The target is the bacterial NADP-reducing hydrogenase subunit HndA.

Target sequence: MQKTLAASPGTLRKRIKTLHEHYRDQPGALLTILETVQDSDECRYLSEESLTMVSEVTGVPLSRVWSVATFYSYFNLSPQGKHTITVCRGTACHTRGSLNLLREAMALMGVPDFREDEETVFTTADRLFTVRVVACFGQCALAPVVEVDGVIYSRVTVSQLCSLINGLRKGGKK

Starting minibinder sequence: SRLRKRIEALLKRMREKFPDFYEEFGEYFLRKLEKNPNMSEQEELRMLRRVEALMAKIEAAAAQ

Structure prediction before any mutation:
Amino acid sequence: MQKTLAASPGTLRKRIKTLHEHYRDQPGALLTILETVQDSDECRYLSEESLTMVSEVTGVPLSRVWSVATFYSYFNLSPQGKHTITVCRGTACHTRGSLNLLREAMALMGVPDFREDEETVFTTADRLFTVRVVACFGQCALAPVVEVDGVIYSRVTVSQLCSLINGLRKGGKK
Amino acid sequence: SRLRKRIEALLKRMREKFPDFYEEFGEYFLRKLEKNPNMSEQEELRMLRRVEALMAKIEAAAAQ
């Protein structure tokens, strides 16, 4: 059962070069390149190898590439679990719904004593889920908001989130 | 749309209060809005989340 090969380093380098040439001298070029590299990675993260490659191709100093990648919390610097759950909590709002959502979800996934801080990432031991807790300095008018595998759900209930999690657990056994 | 207007308002505030961060991060989102006039509601929600999280990070960094 061999597989599907991940994109080769030569293919990734060529793609980065194409993006660099297309966005040359445009604001936000580095973010665009990094987002594309992360989104195309098999484990949806930015490896040290890929960050070095971005630096080499674009001419941006590696220290700057790292600074951008570490500052913007959208970027993952470690391999992500098969499914990603992001719970958004506004800092201006102490919504009991978002905290309860997180607690119930983590308990369902076998981590009942999970304690959040503003920027917490947790991957379950079976690597089925990566849970991310994010805090926004601003209003989240659609609270509670949860993102599951790139799909945004607003005004999410505990029941809805648990159903999504259970569905992913059963589907993942195939 | 209402979500697009909220994103634009956040980016305007970022430009006014944090011009260096706006130049590094904010202009990327503005260009995405300009290039994608027909974004779906899901795409707009996802972008709003990204911009709000970024703004919170910027404001926390500025408070140091």
């Amino acid at each position: 059962m061999q597989k599907t090969l991940a994109a080769s380093p030569g293919t990734l380098r060529k793609r980065i070069k194409t993006l660099h040439e297309h966005y040359r001298d445009q604001p936000g070029a580095l973010l665009t390149i990094l987002e594309t590299v992360q989104d195309s990675d098999e484990c949806r993260y930015l490896s040290e190898e890929s960050l070095t490659m971005v630096s080499e191709v674009t001419g941006v100093p590696l220290s700057r590439v790292w600074s951008v990648a570490t500052f913007y919390s959208y970027f993952n610097l470690s391999p992500q679990g098969k499914h990603t759950i992001t719970v958004c909590r506004g800092t201006a709002c102490h919504t009991r719904g978002s905290l309860n959502l997180l607690r119930e979800a983590m308990a369902l996934m076998g981590v009942p004593d999970f304690r959040e801080d503003e920027e917490t990432v947790f991957t379950t031991a079976d690597r089925l889920f990566t849970v991310r807790v994010v805090a926004c300095f601003g209003q989240c008018a659609l609270a509670p908001v949860v993102e599951v595998d790139g799909v945004i759900y607003s005004r999410v209930t505990v029941s809805q989130l648990c159903s999504l999690i259970n569905g992913l657990r059963k589907g993942g056994k195939k | 749309s209402r979500l697009r207007k909220r994103i634009e308002a956040l980016l305007k505030r970022m430009r006014e209060k944090f011009p260096d961060f706006y130049e590094e991060f904010g202009e990327y989102f503005l260009r995405k809005l300009e290039k994608n006039p027909n974004m779906s509601e899901q795409e707009e929600l996802r972008m709003l989340r990204r911009v709000e999280a970024l703004m919170a990070k910027i404001e926390a960094a500025a408070a140091q």

All structures and outcomes below are computed predictions, and none has been confirmed by experiment.

## Design 1: R50K and I58V

Introducing R50K and I58V into helix 3 of the starting binder reduces predicted binding. R50 originally forms a salt bridge with target E35 and a hydrogen bond with target Y74, while I58 rests against target F71. Lysine retains the charge but may not reproduce arginine's hydrogen bonding, and valine offers less packing surface. The model cannot place this variant reliably, so these explanations are tentative.

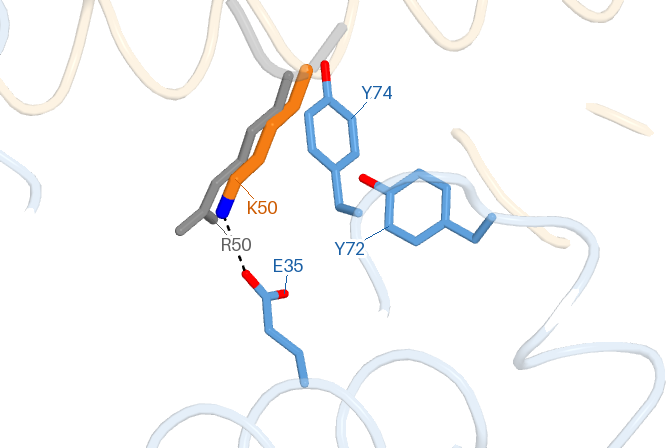
Binder substitution R50K beside target E35, Y72 and Y74, with the old side chain in gray, the new one in orange and target residues in blue. In every panel, a dashed line is a polar contact in that particular model; a bond that most other predictions lack is treated as absent in the text.

## Design 2: F25I, E27D and L45K

The combination of F25I, E27D and L45K is inferior to the starting design by the score. F25, on helix 2, lies against a hydrophobic patch of target L31, V68, F71 and Y72, while binder E27 meets target P27 and binder L45 meets target I152. The new contacts are uncertain, but removing the ring or placing a charge beside target I152 could weaken nonpolar packing.

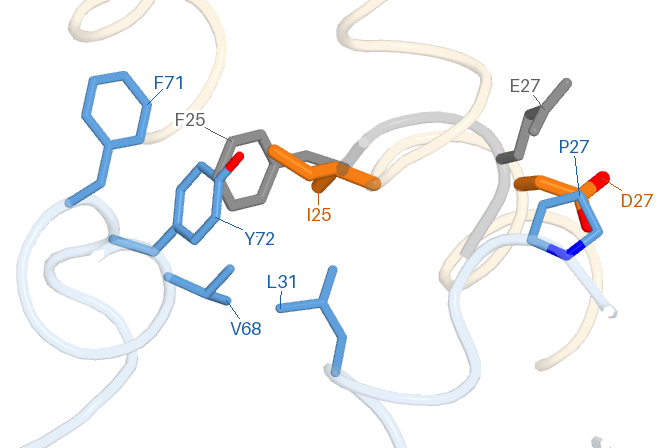
Binder F25I and E27D with target P27, L31, V68, F71 and Y72.

## Design 3: Y28G and R50W

With Y28G and R50W, predicted binding is sharply reduced. Y28 normally covers target G28, L31 and T32 and hydrogen-bonds to target E35. Glycine removes that side chain and may destabilize helix 2, while tryptophan cannot replace the salt bridge from R50 to target E35. No dependable binding geometry emerges.

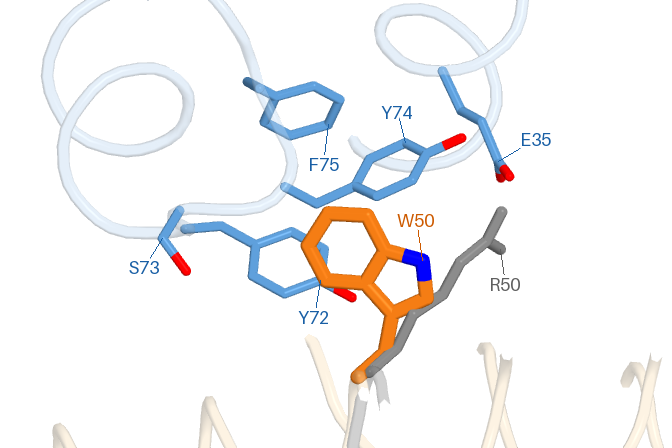
Binder R50W, superimposed on the earlier pose, with target E35, Y72 and Y74.

## Design 4: I58M and E59V

By the model, I58M and E59V make the design less likely to bind. I58 contacts target F71, whereas E59 has no consistent partner on the target. Flexible methionine may fit the ring less well, or valine may weaken helix 3, but the modelled complex is too uncertain to tell.

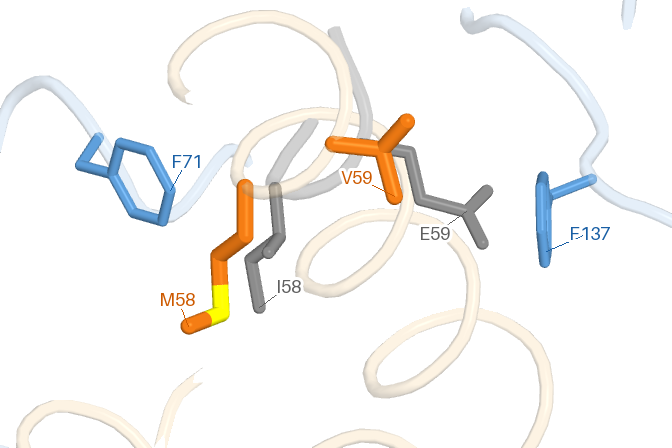
Binder I58M and E59V with target F71 and F137.

## Design 5: E27S, R46F and A53V

Predicted binding is reduced by E27S, R46F and A53V. Beforehand, E27 touches target P27, A53 makes no stable contact, and R46 pairs with target E147 while lying against target I152. Losing the arginine's charge is a plausible cost, although the variant's placement is unresolved and the other substitutions may contribute.

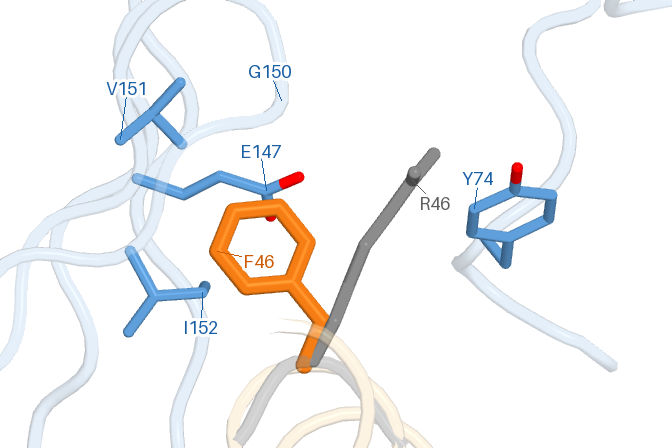
Binder R46F, overlaid on the earlier pose, with target Y74, E147, G150 and I152.

## Design 6: L54Q

The single substitution L54Q is inferior by the score. L54 sits on helix 3 against target F71 and Y72. Glutamine's contacts cannot be assigned with confidence, but its polar amide probably suits this aromatic surface less well than leucine does.

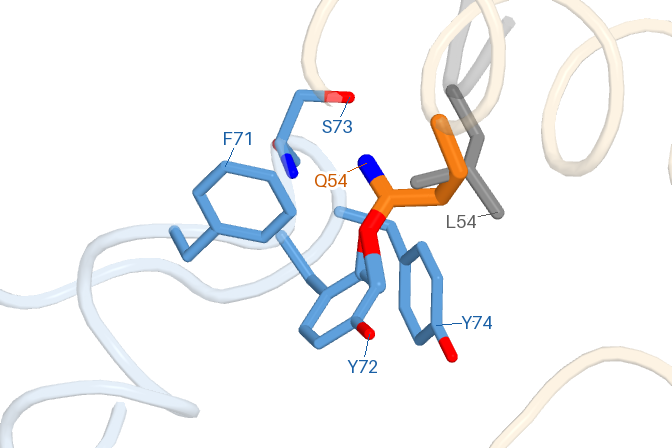
Binder L54Q with target F71, Y72, S73 and Y74.

## Design 7: E24K, E27D and M55L

A design carrying E24K, E27D and M55L is much less likely to bind, by the model, so the starting sequence remains the current lead. E24 forms a salt bridge with target R64 and touches target V68. Binder E27 meets target P27, and M55 has no regular contact. The charge reversal at position 24 could repel target R64, though it is not tested alone and the complex is poorly defined.

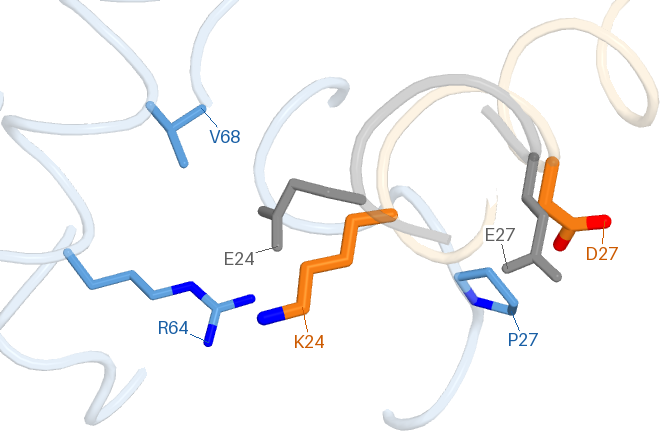
Binder E24K and E27D, placed on the earlier pose, with target P27, R64 and V68.

## Design 8: E52K

E52K improves predicted binding, and this design becomes the current lead. On helix 3, E52 only grazes target C136, F137 and Q139. K52 settles against target F137, which binder L45 now also reaches. Lysine's long aliphatic segment and positive charge probably suit an aromatic ring better than a carboxylate does.

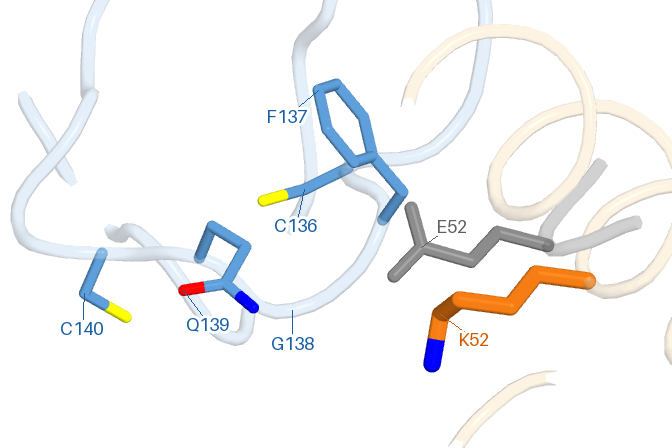
Binder E52K beside target C136, F137 and Q139.

## Design 9: F25L, Y28H and Q42L

Adding F25L, Y28H and Q42L to the current lead greatly reduces predicted binding. F25 and Y28 cover the patch around target L31, and Q42 hydrogen-bonds to the backbone of target I152. The smaller side chains may cover the patch incompletely, and leucine's side chain cannot form that bond. The model gives no reliable arrangement for checking either inference.

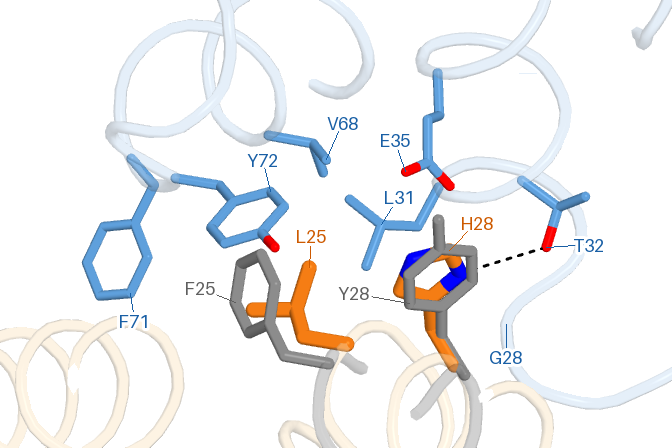
Binder Y28H and F25L with target L31, T32, E35, V68, F71 and Y72.

## Design 10: F21Y, R31H and I58F

Together, F21Y, R31H and I58F are inferior to the current lead by the score. Y21 loses the contact that F21 makes with target F71, whereas F58 still reaches that ring. R31 hydrogen-bonds to target T32 and the P27 backbone, while H31 bonds to target Q26 and leans on target P27. Binder E27 also leaves target P27, and binder L45 and L48 leave target F137, so the cost may be spread across the interface.

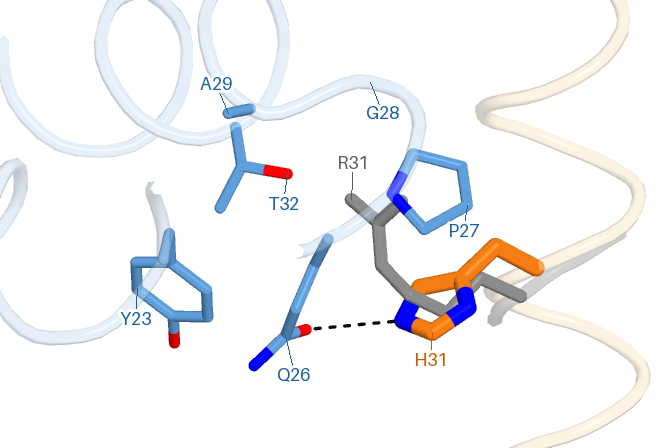
Binder R31H with target Q26, P27 and T32.

## Design 11: A53Q

Predicted binding is essentially unchanged by A53Q, which is not retained. Alanine has no consistent contact, and glutamine only brushes target S73 and V134. Binder R46 shifts its packing from target E147 to G150, and binder L45 and L48 lose target F137. The longer polar side chain appears to offer no net benefit.

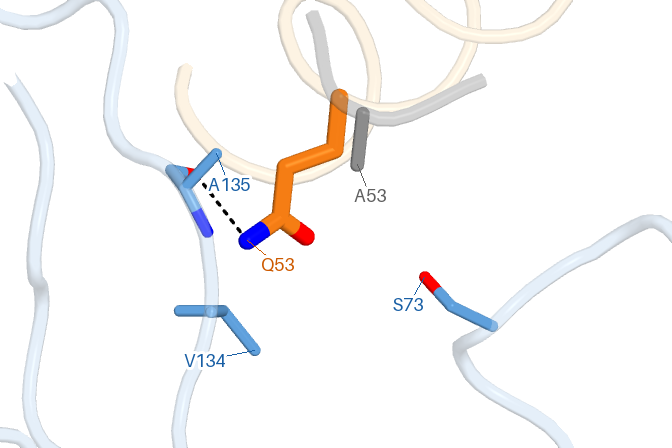
Binder A53Q with target S73, V134 and A135.

## Design 12: R31A and R49M

The pair R31A and R49M is superior by the score and joins E52K in the current lead. A31 gives up the arginine's hydrogen bonds and only skims target P27. R49 lies against target C88, V134 and F137 and pairs with target E147, whereas M49 contacts target V145 and I152. Methionine may better match these nonpolar strand residues, although neither substitution is isolated.

Other contacts may offset the polar losses: binder R50 takes over the salt bridge to target E147, and binder K35 bonds to target Q26. Binder L45 and L48 lose target F137, suggesting that this packing is dispensable.

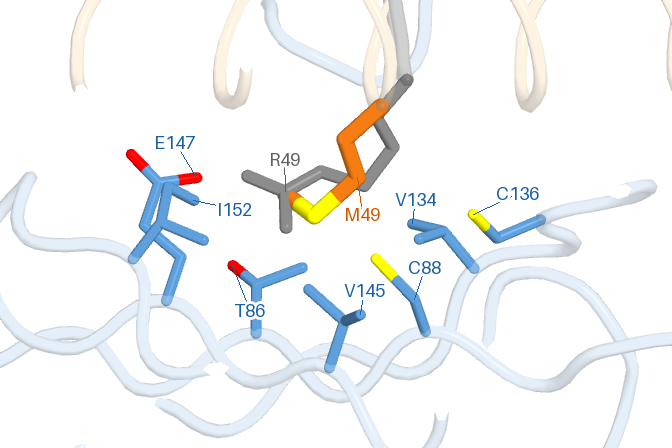
Binder R49M with target C88, V134, V145, E147 and I152.

## Design 13: L45G, L48E and I58F

With L45G, L48E and I58F, the design is far less likely to bind, by the model. G45 loses leucine's packing against target L142 and I152, and E48 loses a marginal contact with target Q139. F58 stays on target F71 and binder L54 gains target Y72, but binder F21 leaves target F71. Binder Q42 and R46 also lose contacts with target I152, suggesting that glycine loosens this end of helix 3.

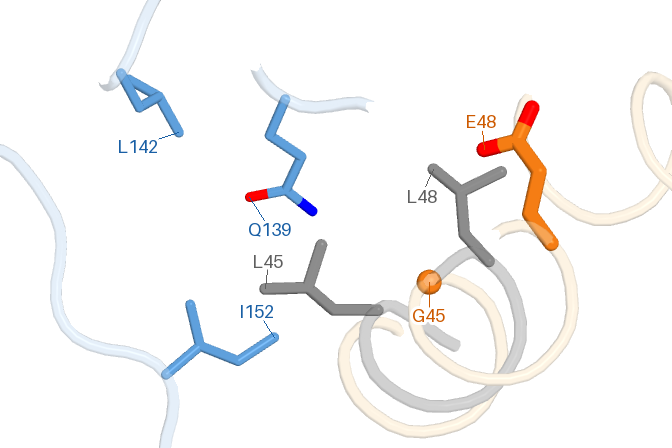
Binder L45G and L48E with target Q139, L142 and I152.

## Design 14: F25N

F25N alone strongly reduces predicted binding. A small polar amide replaces the ring lying against target L31, V68, F71 and Y72, and the model no longer settles on a binding geometry. This supports a need for a large hydrophobic residue here, consistent with the designs containing F25I and F25L.

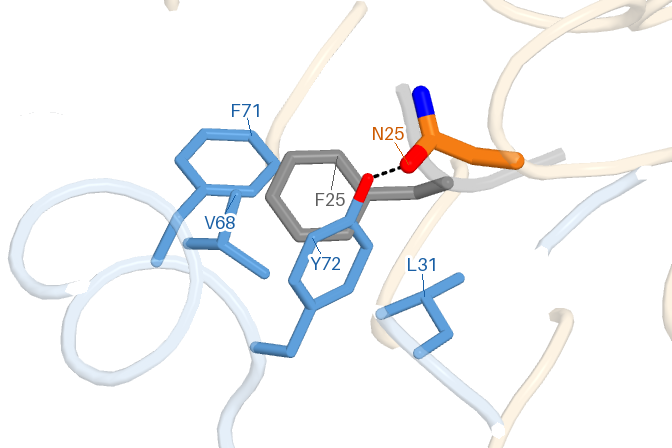
Binder F25N with target L31, V68, F71 and Y72.

## Design 15: E27L, Y28F and A53L

Predicted binding is improved by E27L, Y28F and A53L, and all three pass into the current lead. L27 keeps the contact with target P27, now through a nonpolar side chain. F28 retains target L31 and T32 but gives up target G28 and the hydrogen bond to target E35. L53 packs against target V134 and A135, which alanine scarcely reaches. Better hydrophobic matching is a likely explanation, though the individual contributions are unknown.

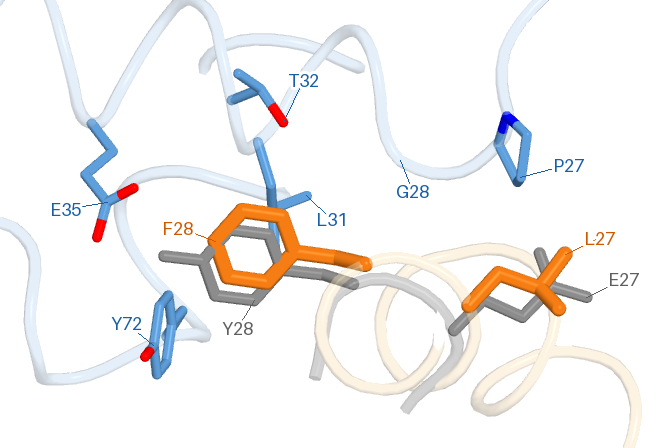
Binder Y28F and E27L with target P27, G28, L31, T32 and E35.

## Design 16: Q42N and L54F

The design with Q42N and L54F is far inferior by the score. N42 keeps the backbone hydrogen bond to target I152 and adds one to target G150, but loses glutamine's packing. F54 touches target Y72 as well as F71. Binder R46 exchanges its bond to target G150 for a salt bridge with target E147, while binder E24 and R50 lose packing against target V68 and Y72, respectively. These mixed changes do not readily explain so large a decline.

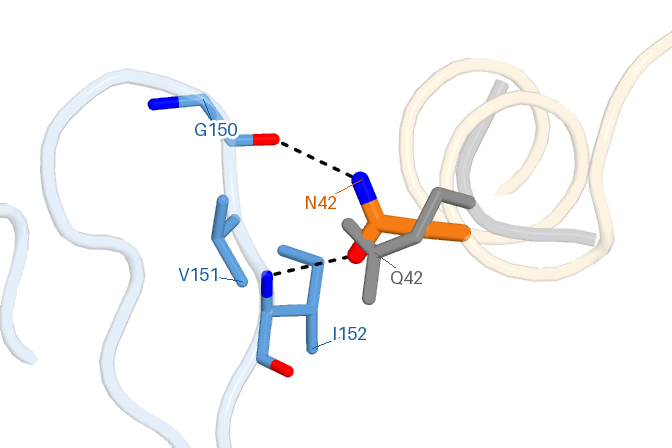
Binder Q42N with target G150, V151 and I152.

## Final design and target preferences

Design 15 is the best overall and is far superior to the start by the score. It carries E27L, Y28F, R31A, R49M, E52K and A53L.

Final sequence: SRLRKRIEALLKRMREKFPDFYEEFGLFFLAKLEKNPNMSEQEELRMLMRVKLLMAKIEAAAAQ

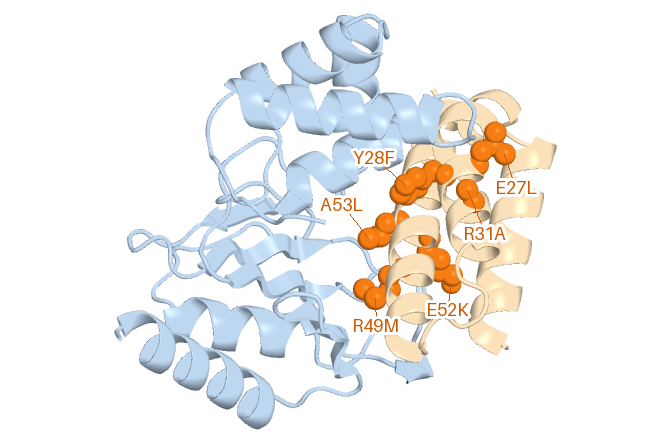
The final complex, with the target in pale blue, the binder in pale orange and side chains that differ from the start as orange spheres.

The predictions favor hydrophobic coverage of two target surfaces. The helical patch around target L31, V68 and F71, with neighboring Y72, takes aromatic residues at binder positions 21, 25 and 28 and aliphatic ones at 54 and 58. Single substitutions support F25 and L54 most directly. The surface spanning target V134, A135, V145 and I152 takes nonpolar L45, M49 and L53. At the margins, the favored design places K52 against target F137 and L27 against target P27.

The best design also keeps salt bridges from binder E24 to target R64 and from binder K32 to target E35, a hydrogen bond from Q42 to the target I152 backbone, and arginines at 46 and 50. The predictions disfavor polar residues at binder positions 25 and 54. Designs with combined substitutions further caution against glycine at 28 or 45, a positive charge at 24, and phenylalanine at 54 or 58.